# A nanobody mutant series against a DUF309 domain-containing protein

The nanobody covers a mostly helical surface of a DUF309 domain-containing protein from Cyanophyceae. This surface is rich in glutamate, with nonpolar side chains lying between the acidic ones and in an adjoining loop.

Target sequence: MSLPPSAFRSTPLADPPGIPETFWRGLEEFNARQFYACHDTLEAIWHEAINPLRQFYQGILQLAVAFYHLGNRNWRGCVILLSTGIERLEYFVPEYLGVDVESLLEQSAECLEILQQLGEENIEAFDPAKIPQIAYSRA

Starting nanobody (VHH, 116 residues): EVQLVESGGGLVQPGRSLTLSCAASGFTFFYLRMGWYRQAPGKQRELVAAILLRLTNYADSVKGRFTISRDNAKNSIYLQMNSLRPEDTALYYCAAYDKRYGSDYWGQGTQVTVSS

Predicted complex (target, then binder):
Amino acid sequence: MSLPPSAFRSTPLADPPGIPETFWRGLEEFNARQFYACHDTLEAIWHEAINPLRQFYQGILQLAVAFYHLGNRNWRGCVILLSTGIERLEYFVPEYLGVDVESLLEQSAECLEILQQLGEENIEAFDPAKIPQIAYSRA
Amino acid sequence: EVQLVESGGGLVQPGRSLTLSCAASGFTFFYLRMGWYRQAPGKQRELVAAILLRLTNYADSVKGRFTISRDNAKNSIYLQMNSLRPEDTALYYCAAYDKRYGSDYWGQGTQVTVSS
């Protein structure tokens, strides 16, 4: 009897101590569609983070790189990283650090579905209005 | 606690169709990775189809013939099985996986037999 093995065992998700201001800048960059900048910003804090926070940063970072690839018409790179980022962020539903992960995943899953339906040769038909916006609160 | 109850199995002729249903009960259904597994006599259990949010995945042997779907209002998933073949004969299990807690849930299984 098998399901895909869990890479992340039953650990309660708690807010980590201290959230760097850099994280919030990364989210602003994502929502401004500055995906290369978002990647650099999140990668910097990802290197020093520990789990579960490390996994969370990596999931958002992978989405940013996926959409950077979309902008470069790299269908394969986009689909792979979008799929990987969704799988990683699954650990953080429905909400983590004030980020609406459920909404982010639903928007990302819709993008992946559309891209798979279009195929590599029709990547230019992708509607950029579908690119996700990350909803969050810092309160 | 999540409980999974399968239904819809039976004996059918090759080329015919069946729809399996899996009703779930519990607190959190939307976030679960869910799917159908099958086990034929003397074989290992194998994944047939999986669904996460709106994303689906299928075993190569069933692509184009089987369709998994989810109805969040009814807390249910379905497996539409078309063009059934004798090699599809197996006990079909509904399964759910909550990645946040590493928890898996299994139904009791429903038998599908494809025979002349």

All structures and outcomes are computed predictions, and none has been confirmed by experiment. Numbering is sequential along each chain and follows no antibody scheme. Every edit is in the binder, and each mutant is compared with the parent sequence, meaning the best design up to that point.

## 1. Y31->T/Y97->E

The Y31->T/Y97->E mutant is predicted to bind the target far less avidly than the parent sequence. In the parent, Y31 of CDR1 rests against target V93, P94 and E102 and hydrogen bonds to E102, while Y97 of CDR3 has no stable target contact. The mutant cannot be placed reliably on the target. Threonine is probably too short to replace the ring at position 31, although the new charge at 97 may also contribute.

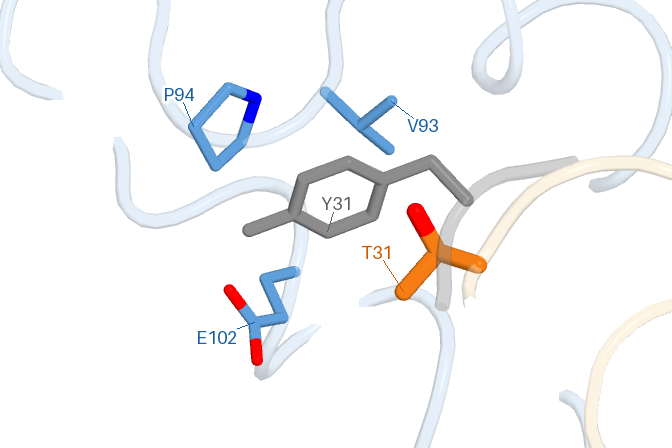
Y31->T is overlaid on the parent pose near target V93, P94 and E102, with the old side chain gray, the new one orange and target residues blue. These views use one predicted model apiece and draw its polar contacts as dashes; the discussion ignores those that don't recur across predictions.

## 2. F30->S

With F30->S, predicted binding improves greatly. The CDR1 phenylalanine lies against target E102, whereas serine hydrogen bonds to it, and the binder shifts position. A polar group plausibly suits this carboxylate better than a nonpolar ring does. The edit is carried forward into the parent sequence.

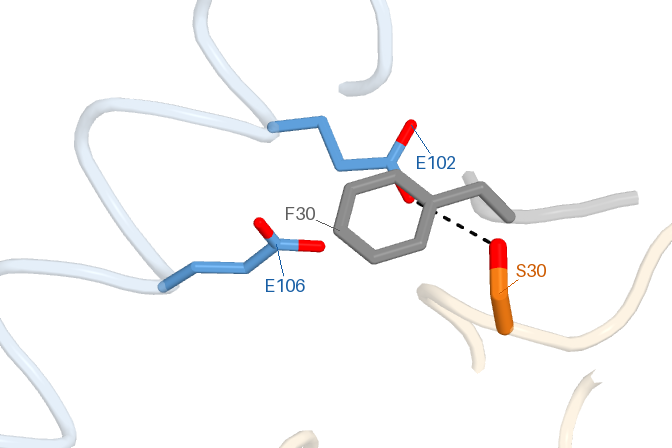
F30->S is shown with target E102 and E106.

## 3. R33->N/K99->F

Calculations indicate that R33->N/K99->F strongly disfavors complex formation. In the parent, binder R33 forms a salt bridge with target E90, and binder K99 lies against E90 while hydrogen bonding to the backbone of target E87. No dependable binding mode emerges for the mutant. Removing both positive charges beside E90 is a likely cause, but the cost cannot be divided between the edits.

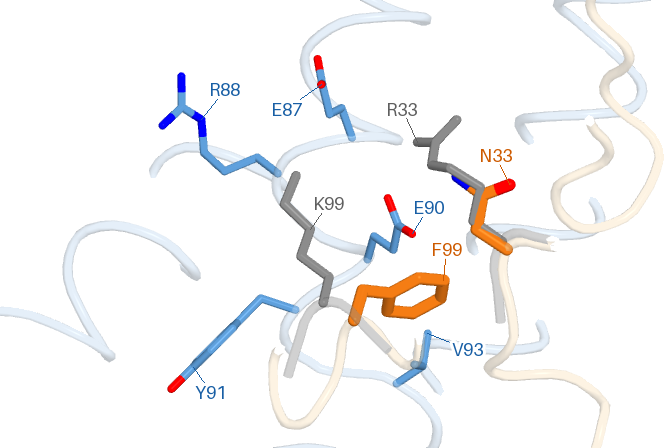
R33->N/K99->F is overlaid on the parent pose near target E87, E90 and Y91.

## 4. L55->Y

The L55->Y mutant is expected to bind much less avidly than the parent sequence. L55 of CDR2 sits against target A109, L112 and E113, and with tyrosine the placement of the binder becomes uncertain. The small nonpolar patch on this helix appears to suit leucine better than a longer, rigid side chain with a polar tip.

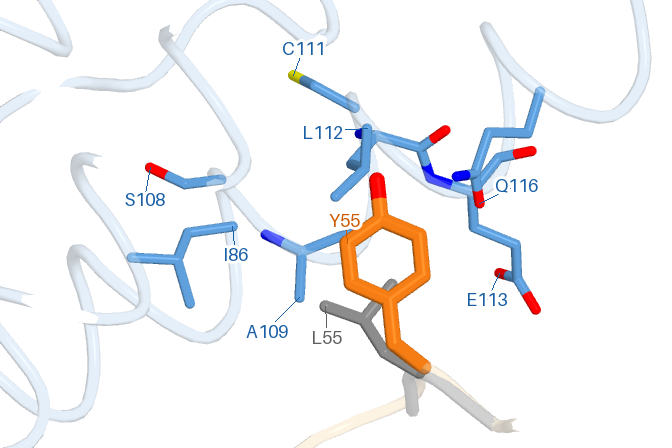
L55->Y is overlaid on the parent pose near target I86, A109, L112 and E113.

## 5. Y31->L/Y101->V

For Y31->L/Y101->V, modelled binding deteriorates sharply. In the parent, binder Y31 covers target V93, P94 and E102, and Y101 of CDR3 leans on target R9. Neither replacement keeps a stable contact, and the binder moves. The smaller aliphatic side chains seem unable to span the same gaps, though neither edit is tested alone.

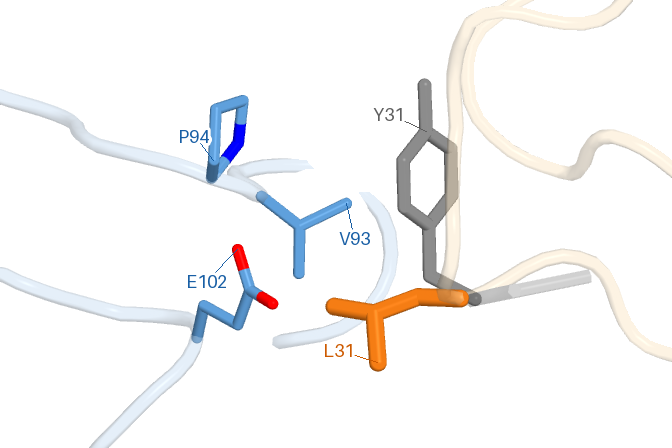
Y31->L is shown with target V93, P94 and E102.

## 6. L32->Y/Y97->F

The L32->Y/Y97->F pair is calculated to disfavor the complex heavily. Neither L32 of CDR1 nor Y97 of CDR3 touches the target consistently in the parent, yet the mutant has no well-defined docked position. Direct contacts do not explain this result. One possibility is that these residues support the shape of the binding loops.

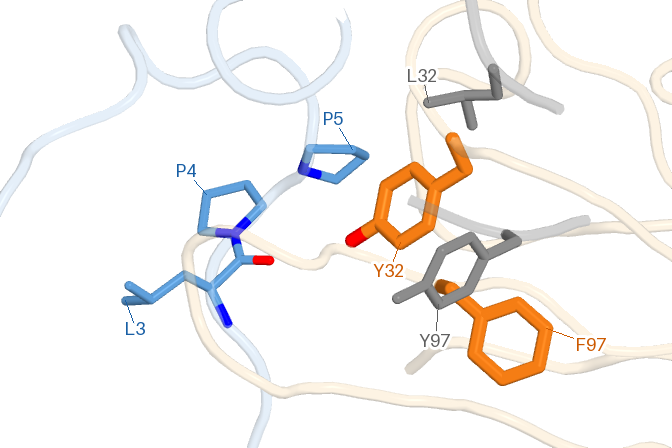
L32->Y/Y97->F is shown with target L3, P4 and P5.

## 7. R33->Q/Y101->V

The R33->Q/Y101->V mutant is predicted to bind far more weakly than the parent sequence. The edits remove the arginine that pairs with target E90 and the ring that meets target R9, and the complex is no longer modelled with confidence. Neutral glutamine cannot form a salt bridge, which may explain the loss. However, Y101->V also occurs in mutant 5 and could share responsibility.

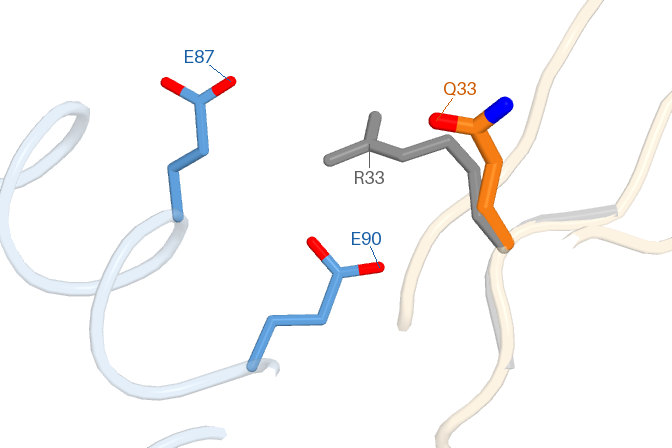
R33->Q is overlaid on the parent pose near target E87 and E90.

## 8. K99->A

With K99->A, computed binding deteriorates relative to the parent sequence. The CDR3 lysine touches target E90 and donates a hydrogen bond to the backbone of E87. In a shifted pose, alanine contacts target E90 and Y91, but the hydrogen bond is gone. This suggests that packing alone does not replace the reach and charge of lysine.

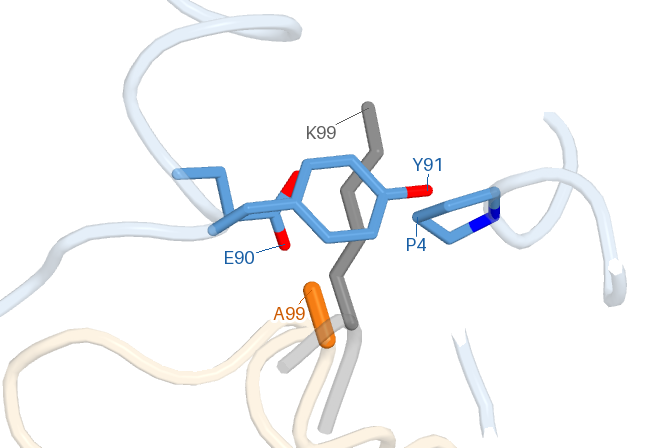
K99->A is shown near target P4, E90 and Y91, with the parent overlaid on the mutant pose.

## 9. K99->H

Calculations indicate that K99->H strongly disfavors association with the target. Where lysine engages target E90 and the E87 backbone, histidine leaves the binder without a reliable placement. Its ring is mostly uncharged at neutral pH and is broader than the lysine chain. Since the penalty exceeds that of alanine, an awkward fit may add to the loss of charge.

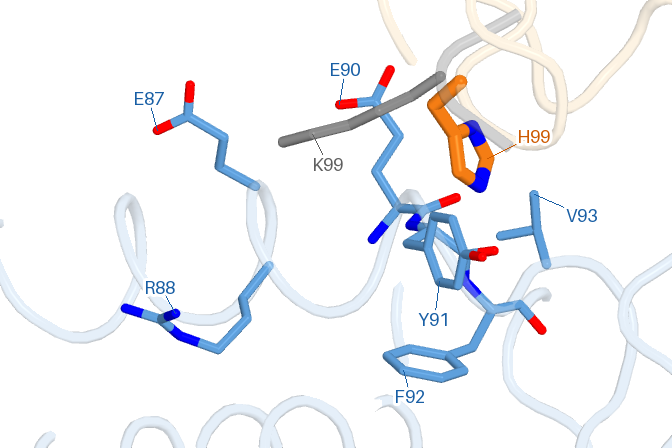
K99->H is overlaid on the parent pose near target E87, E90 and Y91.

## 10. S30->R/L53->Y

The S30->R/L53->Y mutant is expected to bind more avidly than the parent sequence. Binder R30 lies along target E102 and replaces the serine hydrogen bond with a salt bridge. In CDR2, Y53 keeps the leucine's contacts with target L105 and A109 and extends to E106. The pose adjusts, and binder R54 gains a salt bridge to target E110. Better charge pairing and broader packing may both contribute, and the edits are carried forward together.

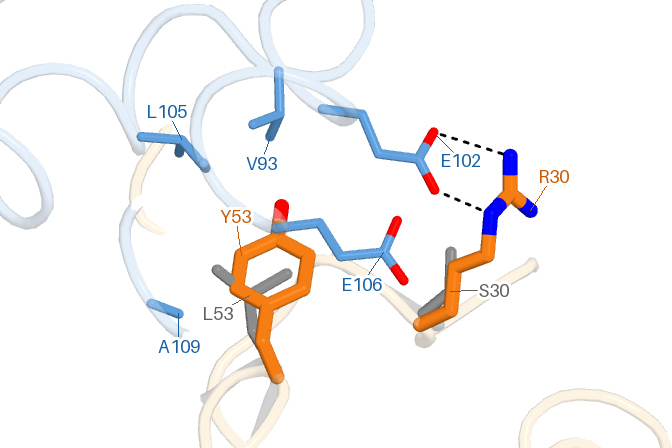
S30->R/L53->Y is shown with target E102, L105, E106 and A109.

## 11. D104->S

With D104->S, predicted binding is essentially unchanged. D104 of CDR3 only grazes target M1, and serine makes no lasting contact. The aspartate therefore seems to add little to the interface. The parent sequence is retained.

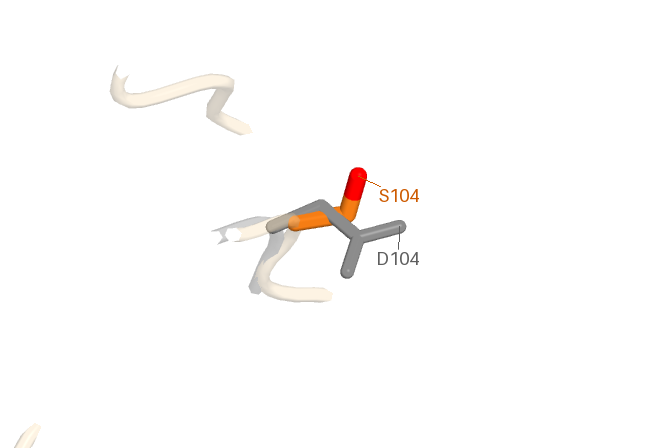
D104->S is shown with the parent overlaid on the mutant pose and no target residue close enough to draw.

## 12. S103->D/D104->G

The S103->D/D104->G pair is calculated to disfavor complex formation. S103 of CDR3 has no regular target partner, and the aspartate replacing it only brushes target R9. Binder position 104 trades a marginal contact with target M1 for one with S2. These faint contacts do not account for the decline, which might instead reflect a loop loosened by glycine or the relocated negative charge.

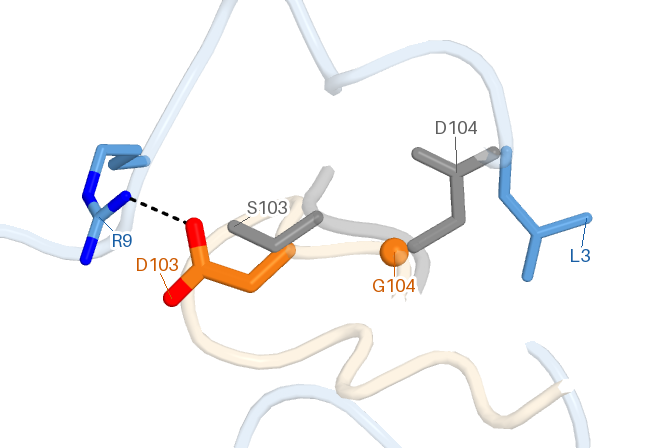
S103->D/D104->G is shown near target L3 and R9, with the parent overlaid on the mutant pose.

## 13. R100->K

The R100->K mutant is predicted to bind much less avidly than the parent sequence. R100 of CDR3 lies across target Y91 and V93 and hydrogen bonds to the V93 backbone. Lysine keeps only the Y91 contact, and a salt bridge gained between binder K99 and target E90 does not compensate. Because the charge is conserved, the advantage of arginine probably comes from its length and its flat, hydrogen-bonding guanidinium group.

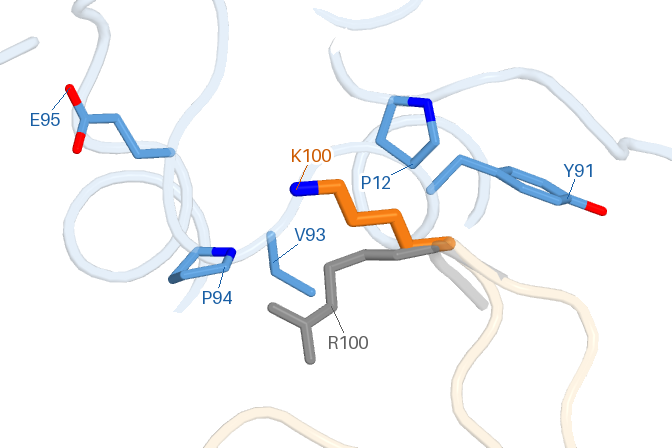
R100->K is shown near target Y91, V93 and P94, with the parent overlaid on the mutant pose.

## 14. R100->K/Y101->R

For R100->K/Y101->R, modelled binding deteriorates. In an altered pose, binder K100 keeps the hydrogen bond to the target V93 backbone but lacks arginine's packing against Y91 and V93. Binder Y101 rests on target P4 and P5 in the current parent, whereas R101 finds no stable partner. At target E90, binder K99 gains a salt bridge and binder R33 loses its packing. The retained backbone bond may explain why the penalty is milder than for R100->K alone.

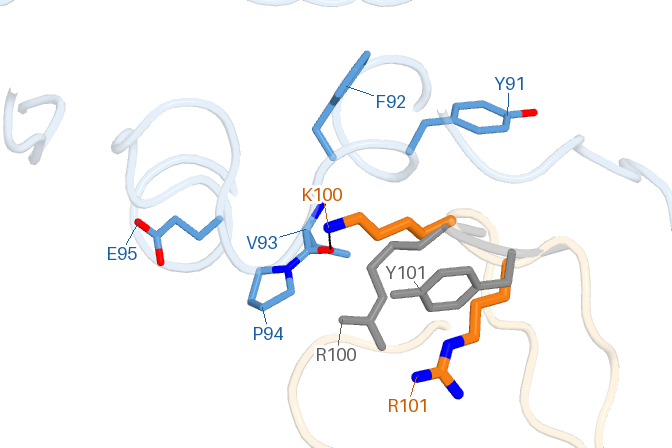
R100->K/Y101->R is shown near target Y91, V93 and E95, with the parent overlaid on the mutant pose.

## 15. Y53->F

Calculations indicate that Y53->F favors complex formation. Phenylalanine preserves the contacts with target L105, E106 and A109 and also reaches E102 as the binder resettles, although binder R33 no longer packs against target E90. The hydroxyl appears unnecessary, and removing it may let the ring sit closer to the helix without burying a polar group. The edit is carried forward.

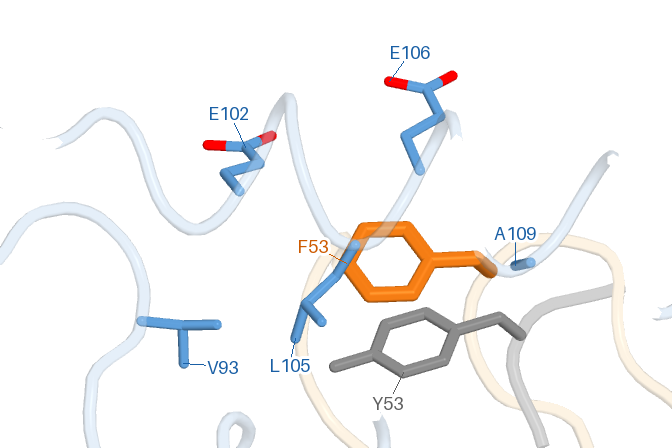
Y53->F is shown with target E102, L105, E106 and A109.

## 16. L52->K

The L52->K mutant is expected to bind far less avidly than the parent sequence. L52 of CDR2 rests against target E90, and lysine keeps that contact while adding a salt bridge. However, the binder moves, its F53 leaves target E102, and its R100 loses the hydrogen bond to the target V93 backbone. With binder R33 and K99 already paired to E90, a further positive charge may crowd the site and displace the neighboring loops.

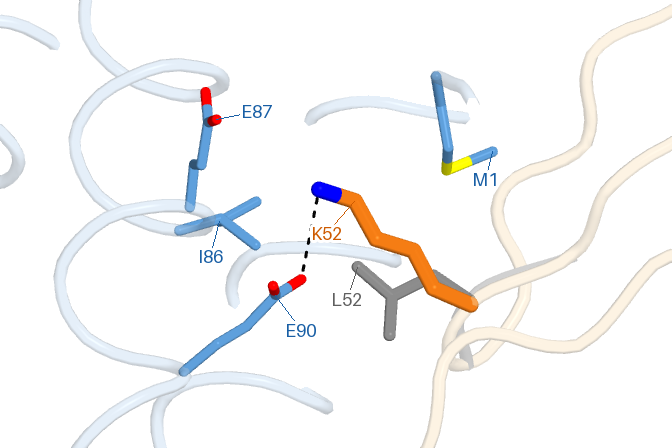
L52->K is shown with target I86, E87 and E90.

## 17. K99->H

With K99->H, now made in the parent carrying R30 and F53, predicted binding deteriorates sharply. Histidine stays against target E90 and Y91 and hydrogen bonds to E90, but it lacks the lysine's salt bridge to E90 and its bond to the E87 backbone. Binder R100 also loses contact with target Y91. Together with mutants 8 and 9, this points to a preference for a long, flexible, positive side chain.

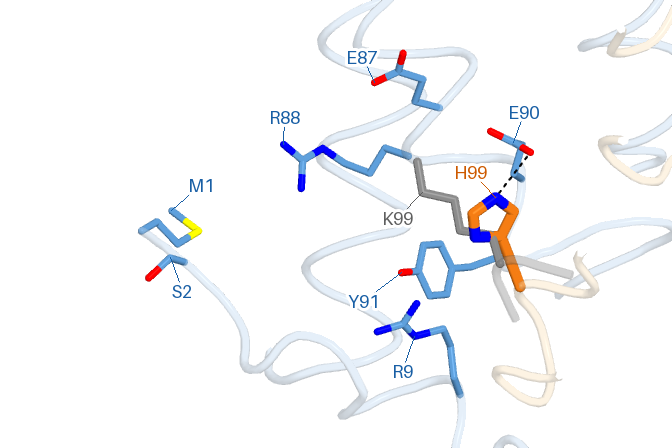
K99->H is shown with target E87, R88, E90 and Y91.

## Final design and target preferences

The best design is mutant 15, which differs from the start by F30->R/L53->F. It is predicted to bind far better than the starting nanobody, and its interface is modelled with confidence.

Final sequence: EVQLVESGGGLVQPGRSLTLSCAASGFTFRYLRMGWYRQAPGKQRELVAAILFRLTNYADSVKGRFTISRDNAKNSIYLQMNSLRPEDTALYYCAAYDKRYGSDYWGQGTQVTVSS

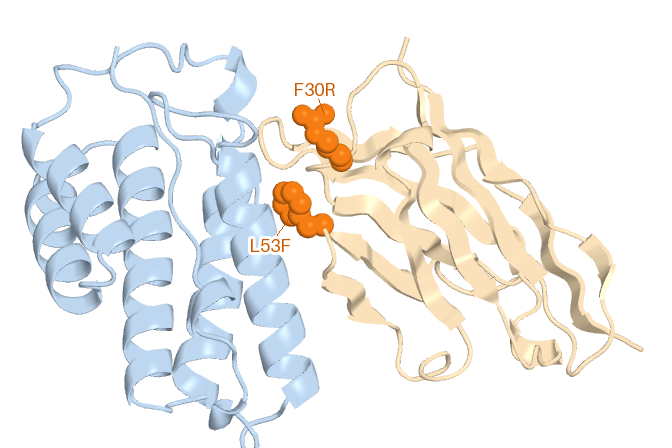
The final complex shows the target in pale blue and the binder in pale orange, with side chains that differ from the start as orange spheres.

The predictions favor a binder that meets the target's glutamates with long, positive side chains at specific positions. Binder R30 pairs with target E102, binder R33 and K99 with target E90, and binder R54 with target E110 and E113. In CDR3, K99 and R100 also hydrogen bond to the target backbone, and single edits support lysine at 99 and arginine at 100. Position 30 favors serine over phenylalanine, while the case for R30 and R33 rests on paired edits and that for R54 on contacts alone.

Between these charges, the predictions favor well-fitted aromatic and aliphatic side chains. Binder Y31 covers the target loop at V93 and P94, and phenylalanine is preferred to tyrosine at binder position 53, over target L105 and A109. Leucine suits binder position 55, beside target L112, and position 52, beside target E90.

The predictions argue against tyrosine at binder position 55, alanine or histidine at 99, and lysine at 52 or 100. Paired edits that shrink binder Y31, replace Y101 or alter L32 and Y97 also fare poorly. Even on this acidic surface, an added salt bridge can accompany weaker predicted binding when the surrounding packing and backbone hydrogen bonds are lost.